# Review of nanobody variants against the UPF0102 protein MIT9_P2168

The target is MIT9_P2168, a UPF0102 family protein from Gammaproteobacteria, or possibly one domain of it. The site covers one face of a helix, the loop that follows it, and nearby strands and loops.

Target sequence: MPRRAPSDIGRAAEDAALAWLQRRGLTLVARNWRWRGGEIDLILREGEWLVFVEVRCRRPNPFADGPASIDRRKQRRLRQGAALFLARHGDCPARFDVVALTPDRDGYRIEWIRNAIEGKG

Starting binder, a 118-residue nanobody: EVQLVESGGGLVQPGRSLTLSCAASGFTVGYASLGWYRQAPGKQRELVAAIGLGATWYADSVKGRFTISRDNAKNSIYLQMNSLRPEDTALYYCARNIYVNGQLVSVWGQGTQVTVSS

The two are predicted to dock like this:
């Protein structure tokens, strides 16, 4: 049960992203995982990989930047959160993906961008 | 096979600095996520710093004073502790949680004592 409901649009997009990824074989590990520095929208497992997912819902825009739509400060915070998560909950191969949703008449057009934020080794 | 060995602890006065070392064997630290934990008497073990995926993380109680780093040539991670306070007194552990055959395995060192007092 959520303590504070997100906006109806944001939550609906996140629900759709989760369901879409689950249909593609990913297993939910954590959702809206928070630490003092921020929040990771979805954390899922794909095979041996842990996948940290940023969910973006936007207006149709054929010129929208994929990974570039996440500014450098946000990317740094996401990497910090992932470092914490892996230290606490288990080191494993991991990556950052983006799921971008564009509303349309039949729900959402969904684009899944793997390795959208490269981690430094 | 995987081992972590901490060193560098000691008795220091408040306001001073100390560097902890954690030597790893059985894996390469450059590709790993690791953390420094501490446990003060009568308290639960807490994560104070983490390194992995090209990033670091710090607990609020140490942010700005402690720095975690790694040296791949020595297969080691470090905790630089500046502006030490009496409340930093604890047994400090280096640790890695890893998946082995689908099971979570925690690897801990034996710890190194840091005591901050006049």
């Amino acid at each position: 049960m959520p303590r504070r409901a997100p906006s109806d649009i944001g939550r609906a997009a996140e629900d759709a992203a989760l369901a879409w990824l689950q249909r593609r074989g990913l297993t939910l590990v954590a959702r809206n995982w928070r630490w003092r520095g921020g929040e990771i929208d979805l954390i899922l497992r794909e095979g041996e990989w842990l996948v940290f997912v940023e969910v973006r819902c936007r207006r149709p825009n054929p010129f929208a930047d994929g990974p570039a739509s996440i500014d450098r400060r946000k990317q740094r915070r996401l990497r910090q959160g992932a470092a914490l998560f892996l230290a606490r909950h288990g080191d494993c191969p991991a990556r950052f993906d983006v799921v971008a949703l564009t509303p349309d008449r039949d729900g959402y057009r969904i684009e899944w961008i793997r390795n959208a934020i490269e981690g430094k080794g | 096979e995987v081992q972590l060995v901490e060193s560098g602890g000691g008795l220091v006065q408040p306001g001073r600095s100390l560097t902890l070392s954690c030597a790893a064997s059985g894996f390469t630290v450059g590709y790993a996520s690791l953390g420094w934990y501490r446990q003060a008497p009568g308290k639960q073990r807490e994560l104070v710093a983490a390194i992995g995926l090209g990033a670091t993380w710090y607990a609020d109680s140490v942010k700005g004073r402690f720095t975690i780093s790694r040296d791949n040539a020595k297969n080691s991670i470090y905790l630089q502790m500046n502006s030490l306070r009496p409340e930093d007194t604890a047994l400090y552990y280096c640790a890695r949680n890893i998946y082995v055959n689908g099971q979570l395995v925690s690897v801990w060192g034996q710890g190194t004592q840091v005591t901050v007092s006049s």

All structures and binding outcomes here are computed predictions, not measurements. Numbering runs sequentially along each chain, without an antibody scheme. Each mutant is built on and compared with the baseline, the best design so far.

## CDR2 and its neighboring loops

The first mutant combines G30Y and L53D. Binder Gly30 in CDR1 has no steady contact, while Leu53 in CDR2 rests against target Phe52, Leu86, Ala94 and Phe96. The predicted consequence is weakened binding. No reliable pose emerges. Burying a carboxylate in that hydrophobic patch is a likely cost, although Tyr30 may contribute.

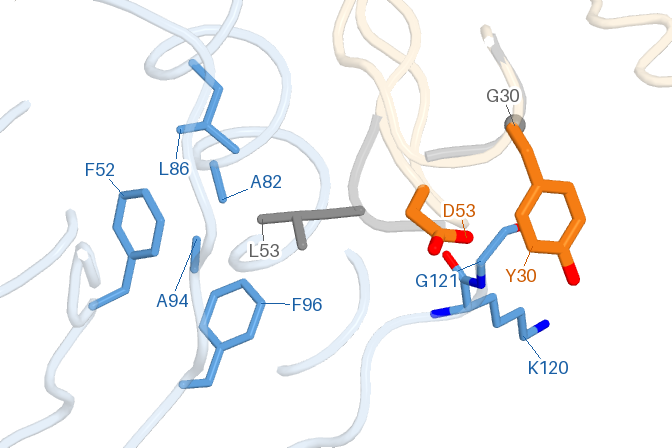
L53D and G30Y overlaid on the baseline pose near target Phe52, Leu86 and Phe96, with old side chains gray, new ones orange and target residues blue. In every panel, a dashed line is a polar contact in that particular model; the text goes by what most predictions agree on, which may be fewer bonds.

A55M and I98L alter binder Ala55, which lies against target Arg79, and CDR3 Ile98, which grazes target Asp91. The variant shows poorer predicted binding, and its placement is uncertain. Methionine may need more room than position 55 offers, but its effect is not isolated.

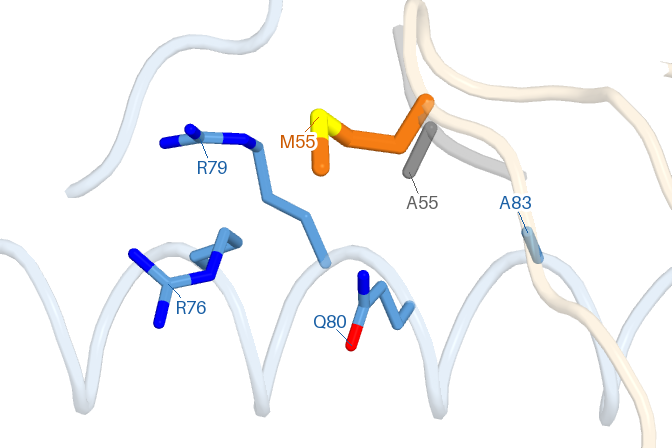
A55M beside target Arg79, Gln80 and Ala83.

G54Q replaces a CDR2 glycine that skims target Arg79 and Lys120, and Y99L replaces a CDR3 tyrosine resting on target Arg45. Carrying both, the binder is expected to attach less firmly. It has no dependable pose. Lost backbone freedom or the loss of an aromatic ring beside arginine could be responsible.

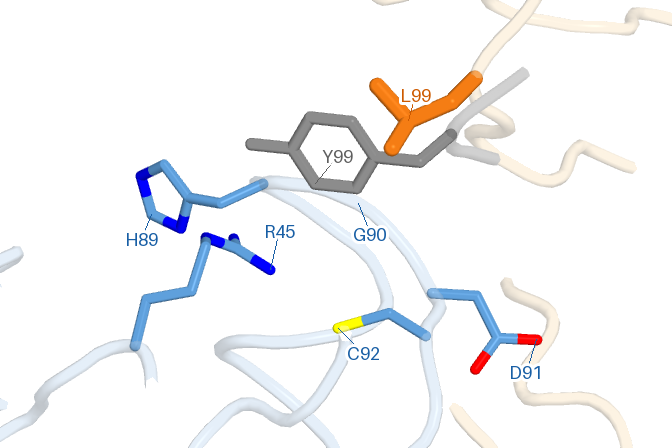
Y99L overlaid on the baseline pose near target Arg45, His89 and Gly90.

## CDR1 and CDR3 around target Asp91

S33A comes with N97I. Binder Ser33 touches target Leu86 and hydrogen-bonds to Asp91 through both backbone and side chain. Binder Asn97 bonds to the backbone of target Ala87 and pairs backbone to backbone with Asp91. Following these substitutions, the target is predicted to be bound worse than by the baseline. The pose is unresolved, but isoleucine cannot supply the asparagine's side-chain bond, which may matter.

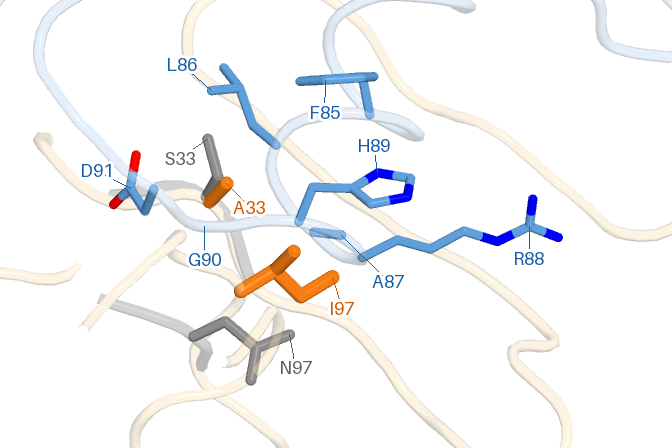
N97I and S33A overlaid on the baseline pose near target Leu86, Ala87 and Asp91.

Y31D changes a CDR1 tyrosine that only brushes target Asp91. Predicted binding under this substitution is improved, and the mutant becomes the baseline. Binder Asp31 makes the same marginal contact, so the contacts do not explain the gain.

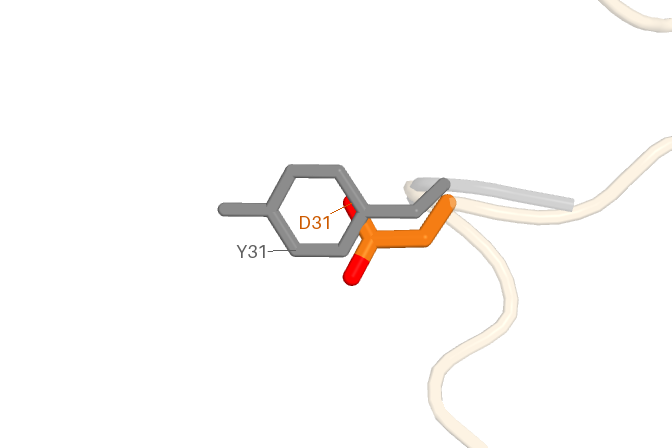
Y31D, with no target residue near enough to draw.

S33G and N97G remove two binder side chains: Ser33 bonds to target Asp91, and Asn97 now bonds to the backbones of target Ala87 and Arg88. The computed consequence is greatly weakened binding, with no trustworthy pose. Two glycines plausibly give up contacts and loosen both loops.

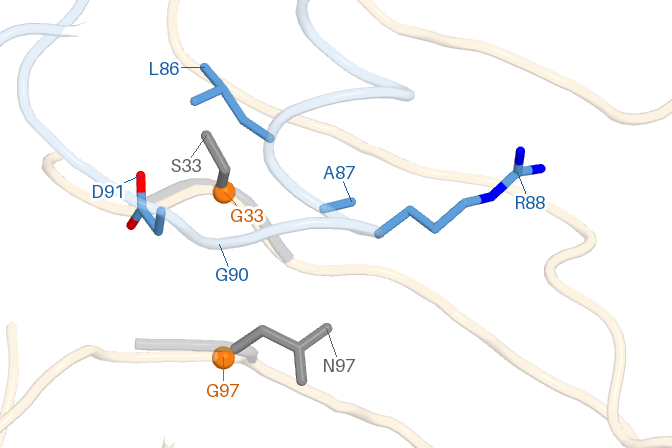
N97G and S33G overlaid on the baseline pose near target Ala87, Arg88 and Asp91.

## The helix face

W57E exchanges the CDR2 tryptophan that leans on target Leu84. This variant shows much poorer modelled binding and cannot be placed reliably. A charged glutamate is probably a poor cover for the leucine, where the indole ring offers a broad nonpolar surface.

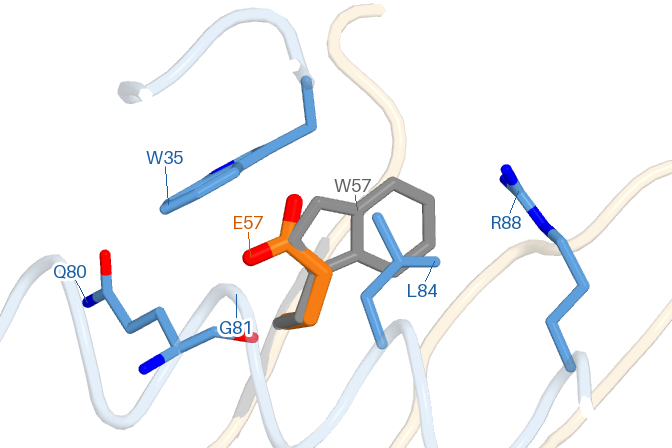
W57E overlaid on the baseline pose near target Trp35, Gln80 and Leu84.

A50M lengthens a CDR2 residue in light contact with target Ala83, Leu84 and Ala87. Carrying it, the binder is predicted to attach far less firmly. No clear pose results. The likely reading is that methionine does not fit between the nanobody and the helix.

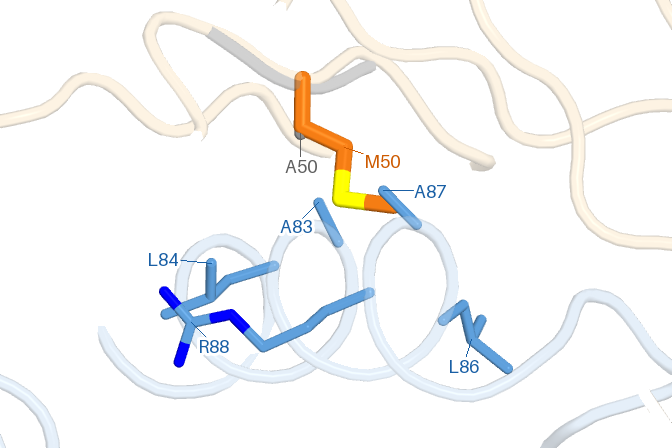
A50M overlaid on the baseline pose near target Ala83, Leu84 and Ala87.

S33N and L34R change adjacent CDR1 residues: Ser33 meets target Leu86 and Asp91, while Leu34 just reaches target Ala87. Following the pair, the target is expected to be bound far worse than by the baseline. The geometry is uncertain. Position 34 usually faces a nanobody's core, where arginine would be disruptive, though Asn33 may also fit badly.

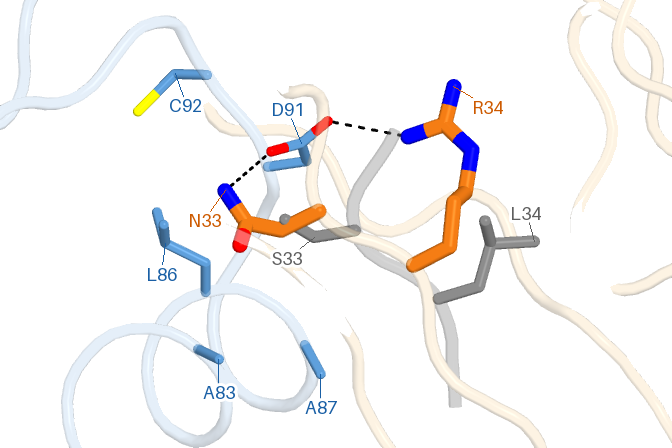
S33N and L34R beside target Leu86, Ala87 and Asp91.

W57L and R96H affect binder Trp57, on target Leu84, and CDR3 Arg96, which forms a salt bridge with target Asp91. Predicted binding under the two is severely impaired, and no pose is well supported. Histidine is shorter and mostly neutral, so it probably loses the bridge, while leucine covers less of the helix.

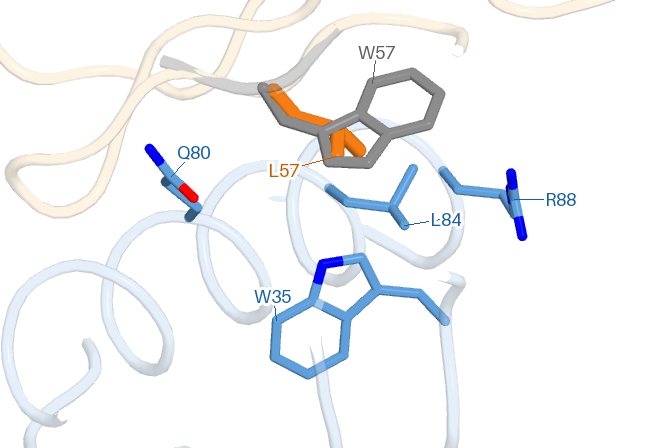
W57L overlaid on the baseline pose near target Trp35, Leu84 and Arg88.

## The junction of helix and loop

R96K and I98V are conservative substitutions at binder Arg96, salt-bridged to target Asp91, and Ile98, which scarcely reaches that residue. The predicted consequence is weakened binding, without a settled pose. Lysine keeps the charge, so arginine's reach and shape may matter, but the valine cannot be ruled out as a cause.

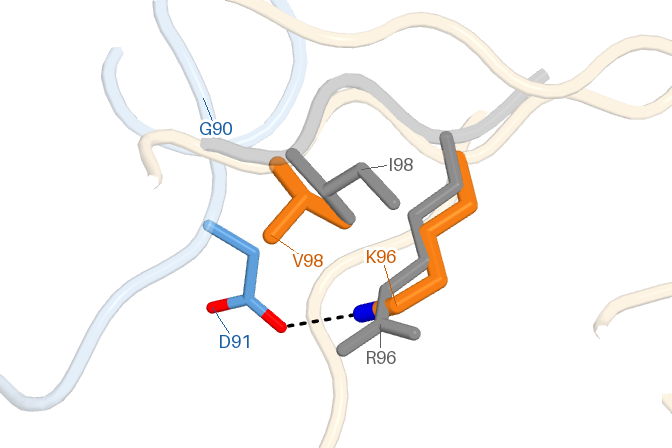
R96K and I98V beside target Gly90 and Asp91.

A32S and A55V enlarge two binder alanines, Ala32 at the fringe of target Asp91 and Ala55 against target Arg79. The variant shows far poorer predicted binding and has no secure placement. As with methionine, crowding at position 55 is plausible, though again a second substitution clouds the comparison.

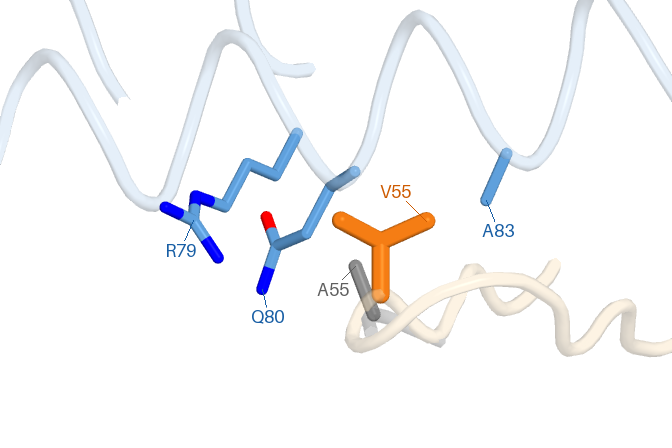
A55V overlaid on the baseline pose near target Arg79, Gln80 and Ala83.

S33K and G52A replace binder Ser33, beside target Leu86 and Asp91, and Gly52, which grazes target Ala83. Carrying these, the binder is expected to attach much less firmly. The pose is undetermined. Lysine might seem a natural partner for aspartate, but its length, or the added methyl at position 52, may obstruct the approach to the helix.

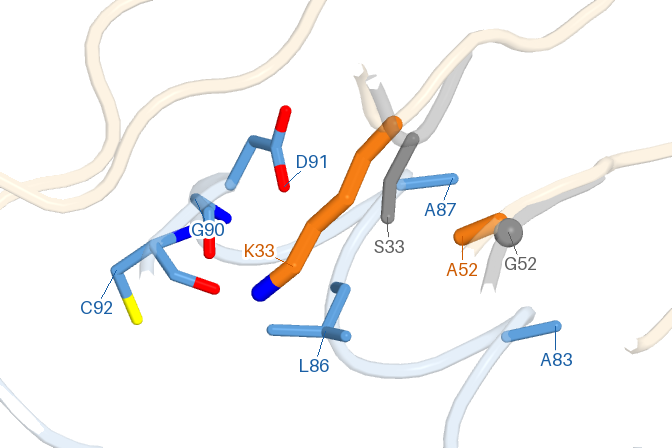
S33K and G52A overlaid on the baseline pose near target Ala83, Leu86 and Asp91.

S33E alone replaces the binder serine that bonds to target Asp91. Following it, the target is predicted to be bound much worse than by the baseline, with no credible pose. Glutamate is probably too long here, and it brings a negative charge toward the aspartate.

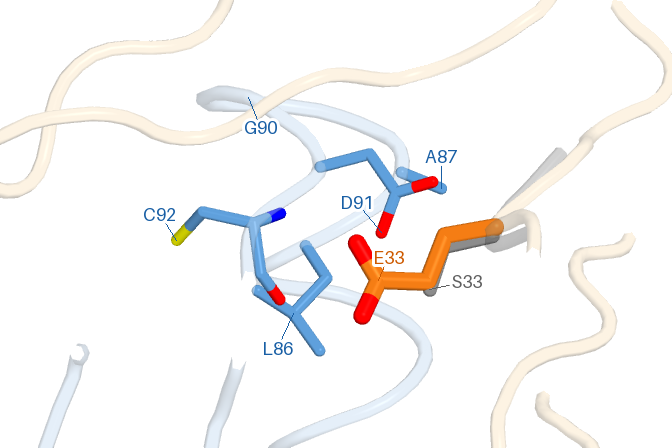
S33E overlaid on the baseline pose near target Leu86, Ala87 and Asp91.

S33V changes the same serine, alongside Q103E at a CDR3 position with no steady target contact. Computed binding under this pair is greatly improved, and both substitutions enter the baseline. Binder Val33 gives up the side-chain hydrogen bond, keeps the backbone bond to target Asp91, and nestles against Ala83, Leu86, Ala87 and Asp91. Binder Leu53 trades target Ala94 for Ala82, and binder Thr56 gains a backbone hydrogen bond to target Gln80. A compact nonpolar group seems to suit this spot better than a hydroxyl. Binder Glu103 stays out of contact, so valine is the likelier cause, although it is not tested alone.

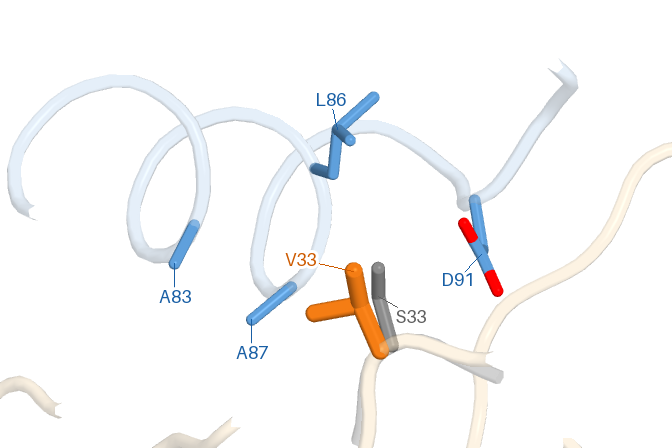
S33V beside target Ala83, Leu86, Ala87 and Asp91.

## The flanks of the site

W57L and I98N change binder Trp57, resting on target Leu84, and Ile98, at the edge of target Asp91. The predicted consequence is weakened binding. Binder Leu57 contacts target Ala83 and Leu84, binder Asn98 settles against target Asp91, and binder Tyr99 gains a backbone bond to that aspartate. However, binder Leu53 loses target Phe96. That loss and the smaller surface at position 57 may outweigh the additions.

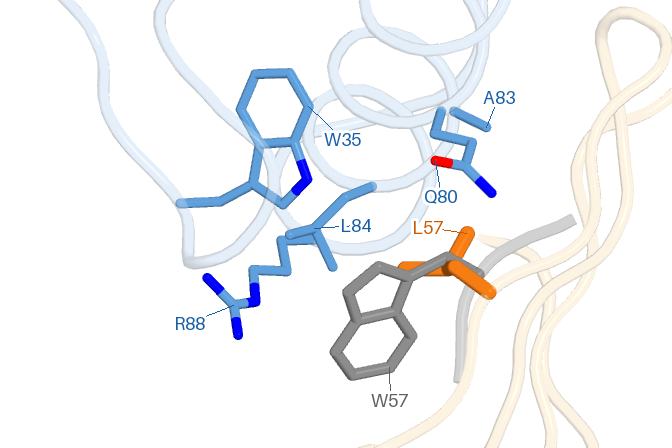
W57L beside target Trp35, Ala83 and Leu84.

D31N and I98Q place amides at two binder positions that each only brush target Asp91. The variant shows better predicted binding and becomes the baseline. Binder Asn31 makes a backbone hydrogen bond to target Lys120, while Gln98 lightly touches target Gly90 and Asp91. Binder Leu53 adds a backbone bond to target Arg79 and contacts with Gly119 and Lys120, although binder Tyr99 loses a bond to the backbone of target His89. Closer engagement of the target's C-terminal tail may explain the gain, which cannot be assigned to either substitution alone.

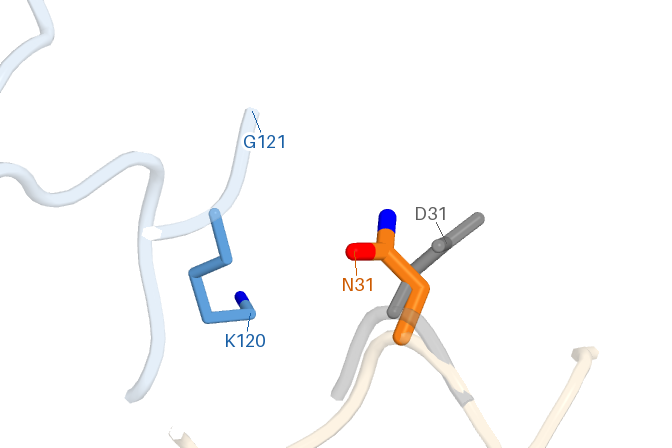
D31N beside target Lys120 and Gly121.

N31D and A32H change binder Asn31, bonded to target Lys120, and Ala32, which skims target Asp91 and Lys120. Carrying both, the binder is predicted to attach far less firmly. Binder His32 hydrogen-bonds to target Asp91 and binder Leu47 reaches target Ala87, but position 31 loses its bond to the tail and binder Leu53 leaves target Gly119. Binder Arg96 escapes the like charge of target Lys120 yet loses its salt bridge. Histidine may displace arginine from the aspartate, trading a stronger interaction for a weaker one.

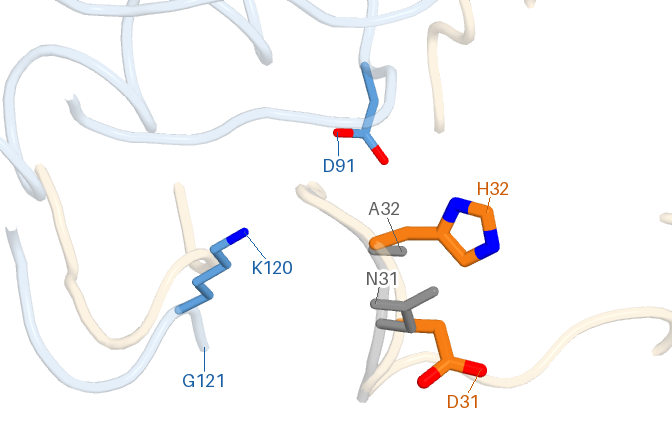
N31D and A32H beside target Asp91, Lys120 and Gly121.

## The whole interface

The best design carries Y31N, S33V, I98Q and Q103E relative to the start. Its predicted binding is far better, and its interface is modelled with confidence.

Final sequence: EVQLVESGGGLVQPGRSLTLSCAASGFTVGNAVLGWYRQAPGKQRELVAAIGLGATWYADSVKGRFTISRDNAKNSIYLQMNSLRPEDTALYYCARNQYVNGELVSVWGQGTQVTVSS

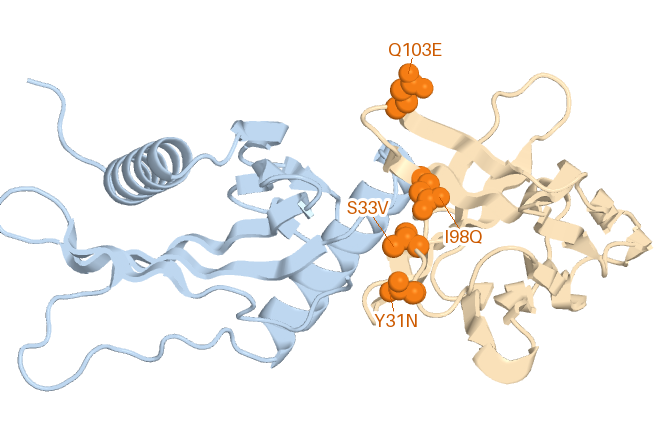
The final complex, with the target pale blue, the binder pale orange and side chains that differ from the start as orange spheres.

The predictions favor nonpolar cover along the target helix. That means a compact valine at binder position 33 against target Leu86 and Ala87, a leucine at 53 among target Ala82, Leu86, Phe96 and the tail, and a tryptophan at 57 over target Gln80 and Leu84.

Around this core they favor polar anchors. Binder Arg96 bridges to target Asp91, which also bonds to the backbones of binder residues 33, 97 and 99. Binder Asn97 and Tyr37 bond to the backbone of target Ala87. At the rim, binder Asn31 meets target Lys120, Tyr99 lies on target Arg45, and Asp60 pairs with target Arg36. Positions 37 and 60 remain untested.

The predictions argue against glutamate at binder positions 33 and 57, and against bulk at 50. With less certainty, because the substitutions come in pairs, they also disfavor charge at 34 or 53, larger residues at 32, 52, 54 or 55, and replacement of Arg96 or Asn97.